Fitting a minibinder to a uridine kinase

How does a small protein cover a greasy surface and also satisfy the polar groups around it? This site, on uridine kinase from Erysipelotrichaceae, offers an exposed strand edge, a leucine-rich patch and a rim bearing arginines and aspartates. The structures and outcomes that follow are all computed predictions, and none comes from an assay.

The target sequence: METSSRSLKSPLIISLDGRCASGKTTLAGLLESRLPDCVVVHLDDFFLQPDQRTPERYARPGKNVDDQRAAAEVLEPAWRGQSIVYRPFLCRTMSLQDPIDLGCPRILILEGAYSCNQDLAKYADLKIFVTISPVLQQERILKRNGPQKLKDFQDKWIPLEEKYFATLNPVSDFDLVVDLSAL

The starting binder, of 73 residues: GPITVKALGGNYELLVILVTIILDLMYAKKLKDSGSDPEEYKILMKQAKKEMKLYKKRAKEAAEKAAADSDNN

This is the structural model for those sequences.
Amino acid sequence: METSSRSLKSPLIISLDGRCASGKTTLAGLLESRLPDCVVVHLDDFFLQPDQRTPERYARPGKNVDDQRAAAEVLEPAWRGQSIVYRPFLCRTMSLQDPIDLGCPRILILEGAYSCNQDLAKYADLKIFVTISPVLQQERILKRNGPQKLKDFQDKWIPLEEKYFATLNPVSDFDLVVDLSAL
Amino acid sequence: GPITVKALGGNYELLVILVTIILDLMYAKKLKDSGSDPEEYKILMKQAKKEMKLYKKRAKEAAEKAAADSDNN
């Protein structure tokens, strides 16, 4: 029994994982706007803090995220039926910001690559994988971030994501695949 | 394996409606299994049926638009 104290008041918890530049964030926003009493937490608020940014941590597929803090501040309170109060990490200042209080929603969406990693997946009621073709992914990153950032994604971030999906969280383990490749 | 949903013509609308239906049904099941709110369960099931009708309507409209666009070559 991985967790034995889940409250009847806990929200439905959705993990929205998938490929970078696939449209996950847009999809999360549209779901939030359509679903009553729904909140989205973005894993962009849970980048690694300075003391976690070690070569060993960066080499671990699925662990380029402050998943212990996401569990402690978001998922565990949600499971216990408590208010979700979390501190965004801001890369510009390399620091945690003032807390955001999301209350006790009916539906919580945790959006971001690695939101279904080995330490977070146990909290999810529904696991969604969002994807696009490699060609469209590259085109979107180029248009949004420019060629210098595209090289960073191609050299580092995309290979880490693909290793995570190939070895630790295969697509067959998701409940729903959302393919945004159609032109 | 997983259920796969593809966006038609790059439009998120059909996808969002379908996922909304799935979430409404999952939440209704959570309420039914807990027994905590039978009136809200009924409301959610009615809402899911309404959303399914919307999905079918919008899917038909999308199919008609695709057919019209191909005739306009």

The binder's strand pairs with the target's Asp175, Val177 and Asp179 through backbone hydrogen bonds, and its first helix lies across the leucines. From its second helix, Glu40 and Glu51 form salt bridges with the target's Arg106 and Arg34, respectively. Every swap is made in the binder, on the best design so far.

Where does the Ala7His/Tyr27Glu variant land relative to the starting design? On par, by prediction. His7 loses alanine's backbone hydrogen bond to the target's Asp179. Tyr27 rests against the target's Leu12 and Arg106, whereas glutamate only grazes Leu12. The contacts do not explain why these losses cost so little, and the starting design stays.

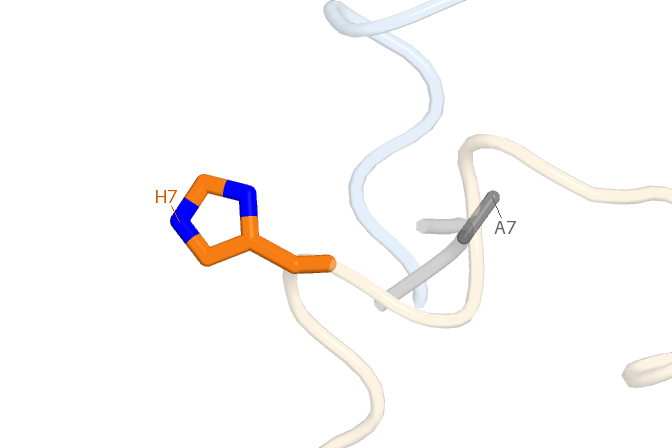
Ala7His, with the old binder overlaid on the new pose, the old side chain gray and the new orange; target residues, blue in close-ups, are too distant to appear here. Only one of the repeated predictions is pictured each time, with dashes for its possible hydrogen bonds; the text follows the consensus of the predictions, so the two can differ.

Does the Ile3Val/Asp24Asn variant show enhanced affinity? Yes, predicted affinity is greatly enhanced. Val3 keeps isoleucine's backbone bonds to the target's Asp175 and Val177 and its packing against Leu176. Asn24, like the aspartate, hardly reaches the target. Elsewhere, the binder's Tyr12 gains a hydrogen bond to the backbone of the target's Leu27. Removing a charge near a greasy surface may help, but the contacts leave so large a gain unexplained. Both swaps carry forward.

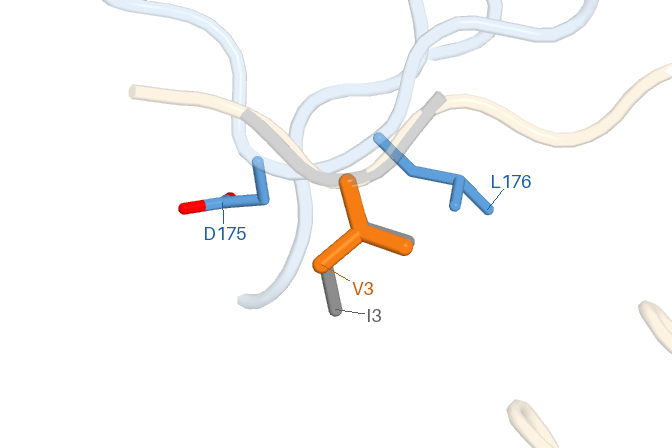
Ile3Val beside the target's Asp175 and Leu176.

Is it correct to say that Pro2Ile/Tyr12Gly outperforms the best design so far? No, it is predicted to underperform by a wide margin. Ile2 keeps proline's contact with the target's Val177 but trades Ser172 and Leu176 for Val171. The binder's Tyr12 covers the target's Thr26, Leu30, Leu180 and Leu183, while glycine merely brushes Leu183. Losing the ring and loosening the helix is a plausible cause, though the swaps are not separated.

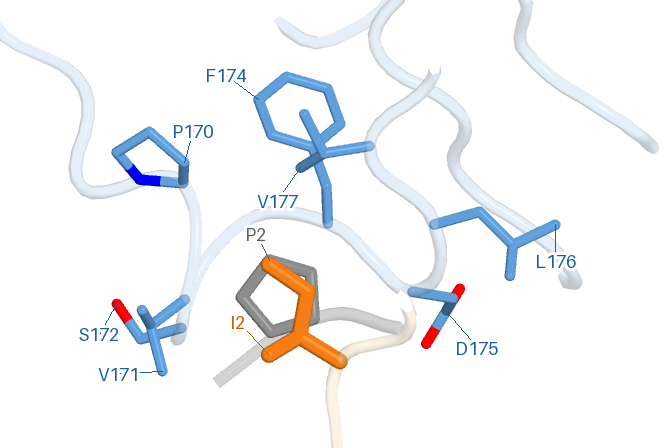
Pro2Ile near the target's Val171, Ser172, Leu176 and Val177.

If Tyr27Leu were the only difference, would binding remain the same? No, it is predicted to increase. Tyrosine lies against the target's Leu12 and Arg106. Leucine leaves the arginine and settles among the target's Leu12, Ile14, Ile107 and Leu126. A compact, branched hydrocarbon seems to fit this cluster in a way that neither tyrosine nor the earlier glutamate does. The swap is kept.

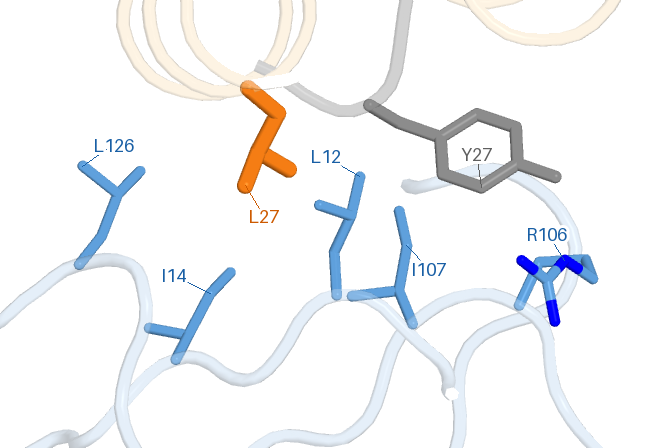
Tyr27Leu among the target's Leu12, Ile14, Arg106, Ile107 and Leu126.

What does Gly10Ile/Val16Gln do to binding? It impairs predicted binding. Gly10 sits at the fringe of the site, while isoleucine reaches the target's Thr26. Position 16 exchanges packing on the target's Leu30 for a hydrogen bond to Arg34. The binder also adopts a different pose, so the loss cannot be pinned on any one contact.

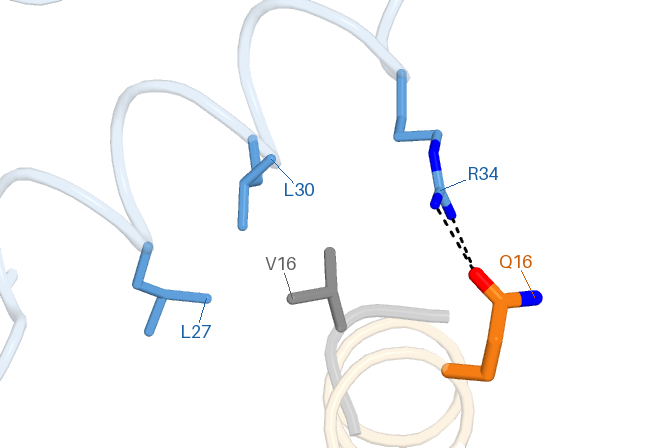
Val16Gln with the target's Leu27, Leu30 and Arg34.

How does Leu23Pro/Leu27Met alter the way the binder recognises the target? Modelled recognition worsens sharply. The binder's Leu23 touches the target's Leu31, Leu35, Ile128 and Leu176; proline keeps only Leu35 of these and meets Ile14 and Leu126. Met27 retreats from the hydrophobic cluster to the target's Leu12 and Arg106. Proline lacks the amide hydrogen that a helix needs, so distortion may compound the altered packing.

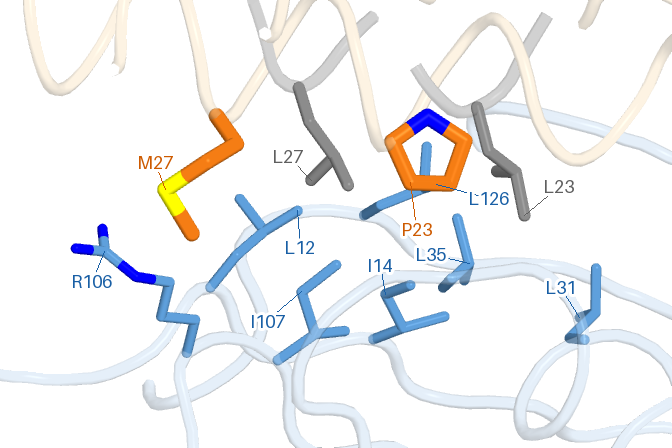
Leu23Pro/Leu27Met facing the target's Leu12, Ile14, Leu31, Leu35, Arg106, Ile107 and Leu126.

Where does Val3Ile/Thr4Val land relative to the best design so far? About level in predicted binding, so it is not adopted. Ile3 makes the same backbone bonds and Leu176 contact on the target as valine, and Val4 leans on the target's Val177 as threonine does. All these side chains are beta-branched, a shape that suits a strand.

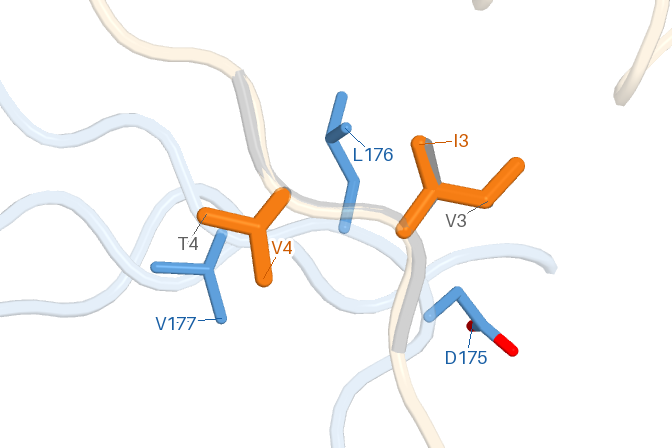
Val3Ile/Thr4Val along the target's Asp175, Leu176 and Val177.

Does Thr4Val by itself enhance affinity? No, predicted affinity is diminished. The contact with the target's Val177 persists, but the binder's Leu23 loses the target's Leu35, and the binder's Leu27 loses Ile107. Why replacing a hydroxyl with a methyl should act so far away is unclear. Comparison with the previous variant suggests that Ile3 offsets the cost.

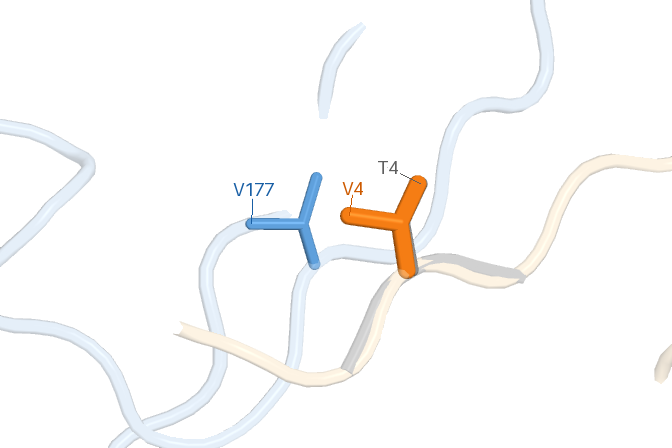
Thr4Val next to the target's Val177.

Is it correct to say that Ala7Pro/Glu40Phe outperforms the best design so far? Correct, according to the prediction. Ala7 by now rests on the target's Leu183, and proline adds Ala182. Phe40 gives up glutamate's salt bridge to the target's Arg106 but packs against that residue and against Leu12, Pro36 and Ile107. The binder's Asp37 takes over the salt bridge. The pair appears to bury more greasy surface while keeping the arginine partnered. Neither swap can claim sole credit, and both carry forward.

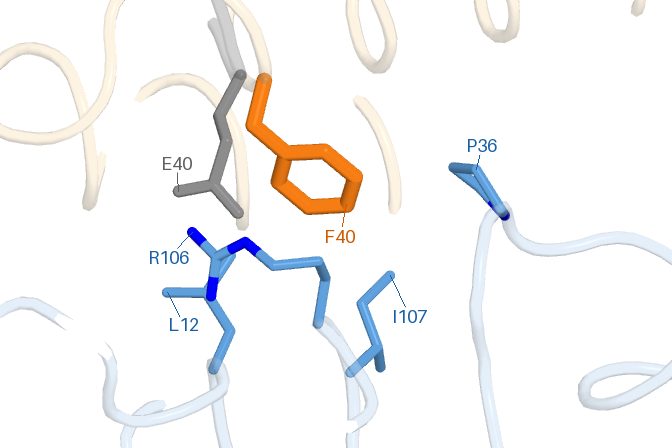
Glu40Phe with the target's Leu12, Pro36, Arg106 and Ile107.

If Ile17Val/Val19Lys were the only difference, would binding remain the same? No, it is expected to fall steeply. Position 17 hardly meets the target's Arg34 in either form. Val19 packs against the target's Leu31, whereas lysine shifts to Val178, and the binder's Val3 loses its backbone bond to the target's Asp175. A charge forced into the hydrophobic core is the likelier culprit.

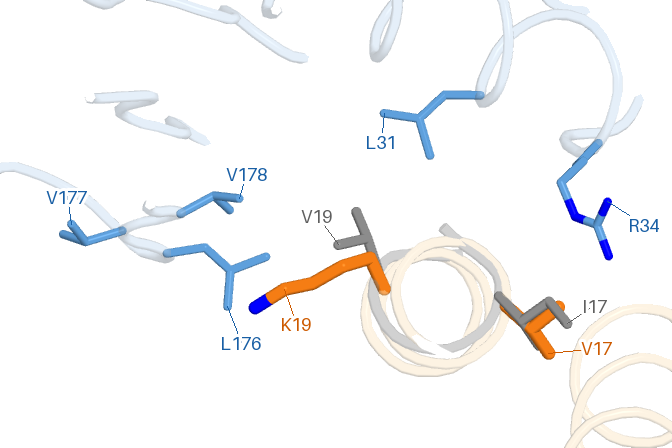
Ile17Val/Val19Lys near the target's Leu31, Arg34, Leu176, Val177 and Val178.

What does Thr20Asp/Ile22Val do to binding? It leaves predicted binding about unchanged. Thr20 skims the target's Leu31, Arg34 and Leu35; aspartate lies against Arg34 without forming a salt bridge. Val22 preserves isoleucine's contact with the target's Leu176, so the smaller side chain appears sufficient. Neither swap is kept.

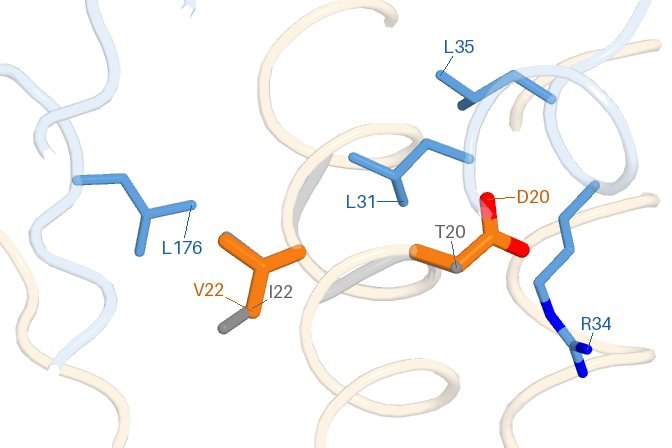
Thr20Asp/Ile22Val with the target's Leu31, Arg34, Leu35 and Leu176.

How does Lys6Arg/Thr20Asp alter recognition? Modelled recognition is essentially unchanged, and the pair is set aside. Asp20 again meets the target's Arg34. Arg6 retains lysine's contact with the target's Asp179 and adds a salt bridge. An ion pair at the rim may earn little because water already serves both charges well.

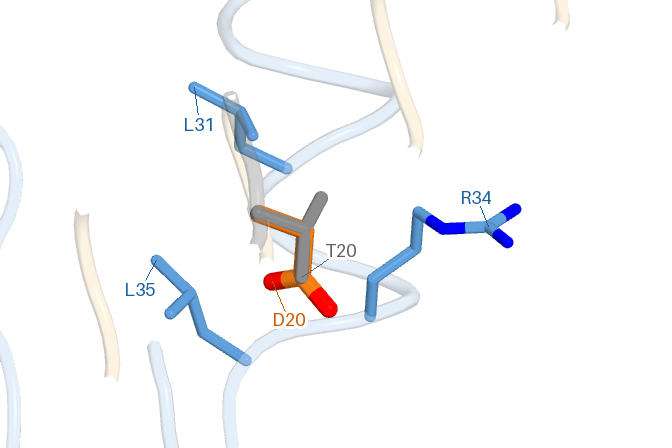
Thr20Asp beside the target's Leu31, Arg34 and Leu35.

Where does Val3Leu/Met26Gln land? On par with the best design so far in predicted binding, so nothing changes. Leu3 keeps the target's Leu176 and the backbone bond to Val177, but drops the bond to Asp175. Gln26 lies on the target's Leu126 just as methionine does. Both positions seem to allow some latitude.

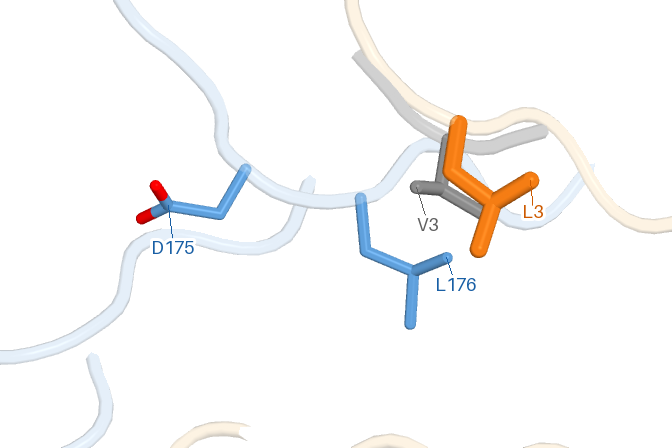
Val3Leu beside the target's Asp175 and Leu176.

Does Pro7Val/Ile43Pro show enhanced affinity? No, the computed affinity is lower. Val7 exchanges proline's contacts with the target's Ala182 and Leu183 for Leu180 and a backbone bond to Asp179. Pro43 loses isoleucine's hold on the target's Pro36, and the salt bridge from the binder's Asp37 to the target's Arg106 disappears. Proline may disturb the second helix, though either swap could contribute.

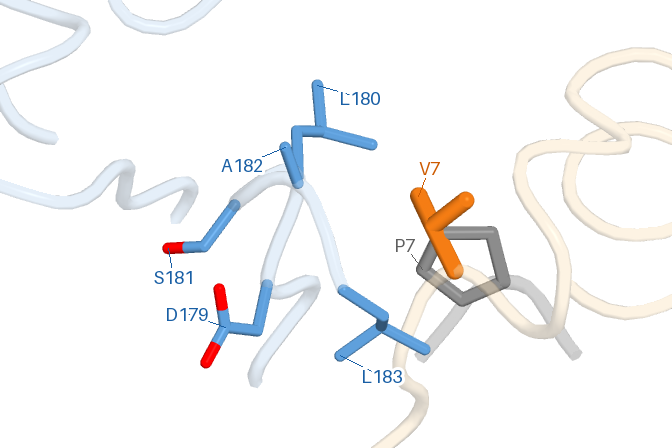
Pro7Val alongside the target's Asp179 to Leu183.

Is it correct to say that Tyr12Phe outperforms the best design so far? No, predicted performance is comparable, and tyrosine stays. Phenylalanine retains the target's Leu30 and Leu183 and adds Thr26 and Leu180. Together with the earlier glycine variant, this suggests that the ring matters and the hydroxyl is dispensable.

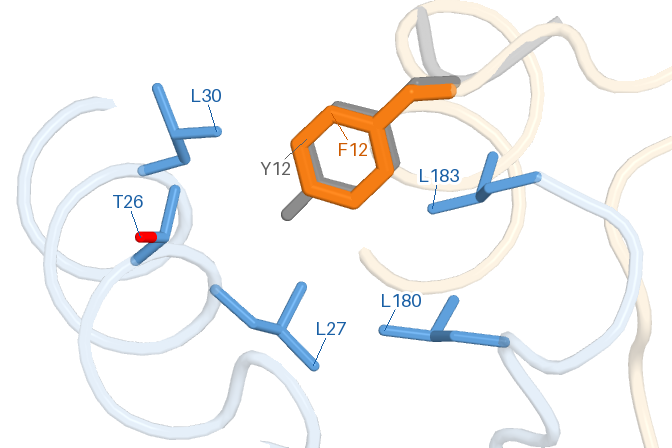
Tyr12Phe among the target's Thr26, Leu27, Leu30, Leu180 and Leu183.

If Phe40Trp/Leu44Lys were the only difference, would binding remain the same? No, it is predicted to decrease greatly. Tryptophan keeps only the target's Arg106, losing phenylalanine's contacts with Leu12, Pro36 and Ile107. Leu44 packs against the target's Pro36, while lysine scarcely reaches Leu35 and Ile107. The binder's Ile43 also loses the target's Pro36. A larger ring and a new charge together seem to pry the second helix away.

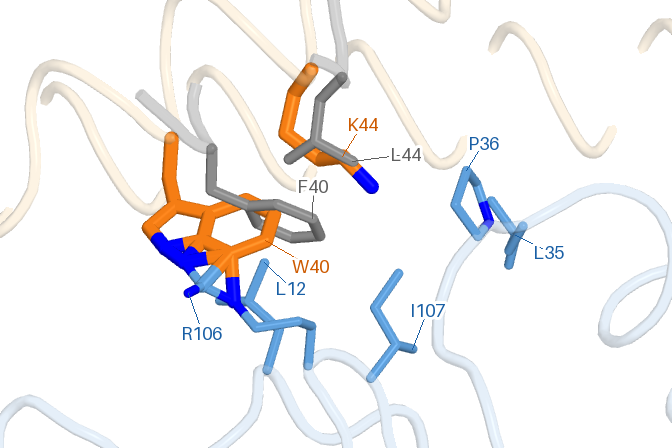
Phe40Trp/Leu44Lys facing the target's Leu12, Leu35, Pro36, Arg106 and Ile107.

The best design overall carries Ile3Val/Ala7Pro/Asp24Asn/Tyr27Leu/Glu40Phe. It is predicted to bind far better than the starting design, with a confidently modelled interface.

Its sequence: GPVTVKPLGGNYELLVILVTIILNLMLAKKLKDSGSDPEFYKILMKQAKKEMKLYKKRAKEAAEKAAADSDNN

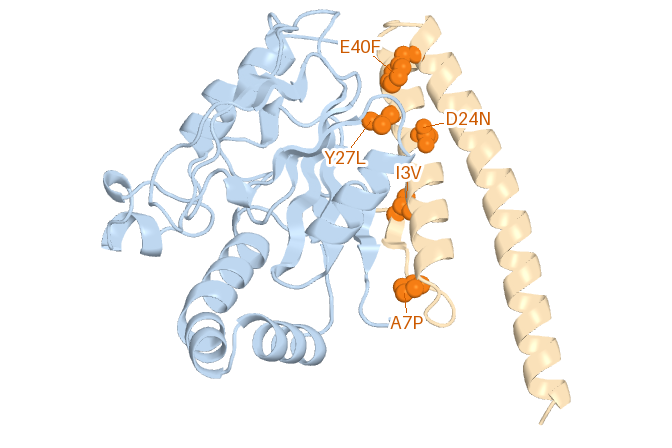
The final complex, with the target pale blue, the binder pale orange and the side chains that differ from the start as orange spheres.

So what does this target want? The predictions favor a binder strand, through positions 3 to 5, paired with the target's Asp175 to Asp179, with an aliphatic side chain at 3 and threonine at 4. On the first helix they favor an aromatic ring at 12 and hydrocarbon side chains at 16, 19 and 23, over the target's leucines. The clearest single gain is leucine at 27, set among the target's Leu12, Ile14, Ile107 and Leu126. On the second helix they favor phenylalanine at 40 and aliphatic residues at 43 and 44 around the target's Pro36, with the binder's Asp37 and Glu51 partnering the target's arginines. Proline at 7 and asparagine at 24 belong to improved designs, though neither is tested alone.

Positions 6, 20, 22 and 26 appear tolerant, and an extra salt bridge at the rim brings no evident gain. Judging from paired swaps, the predictions argue against proline inside either helix, lysine at 19 or 44, glycine at 12 and a ring as large as tryptophan at 40.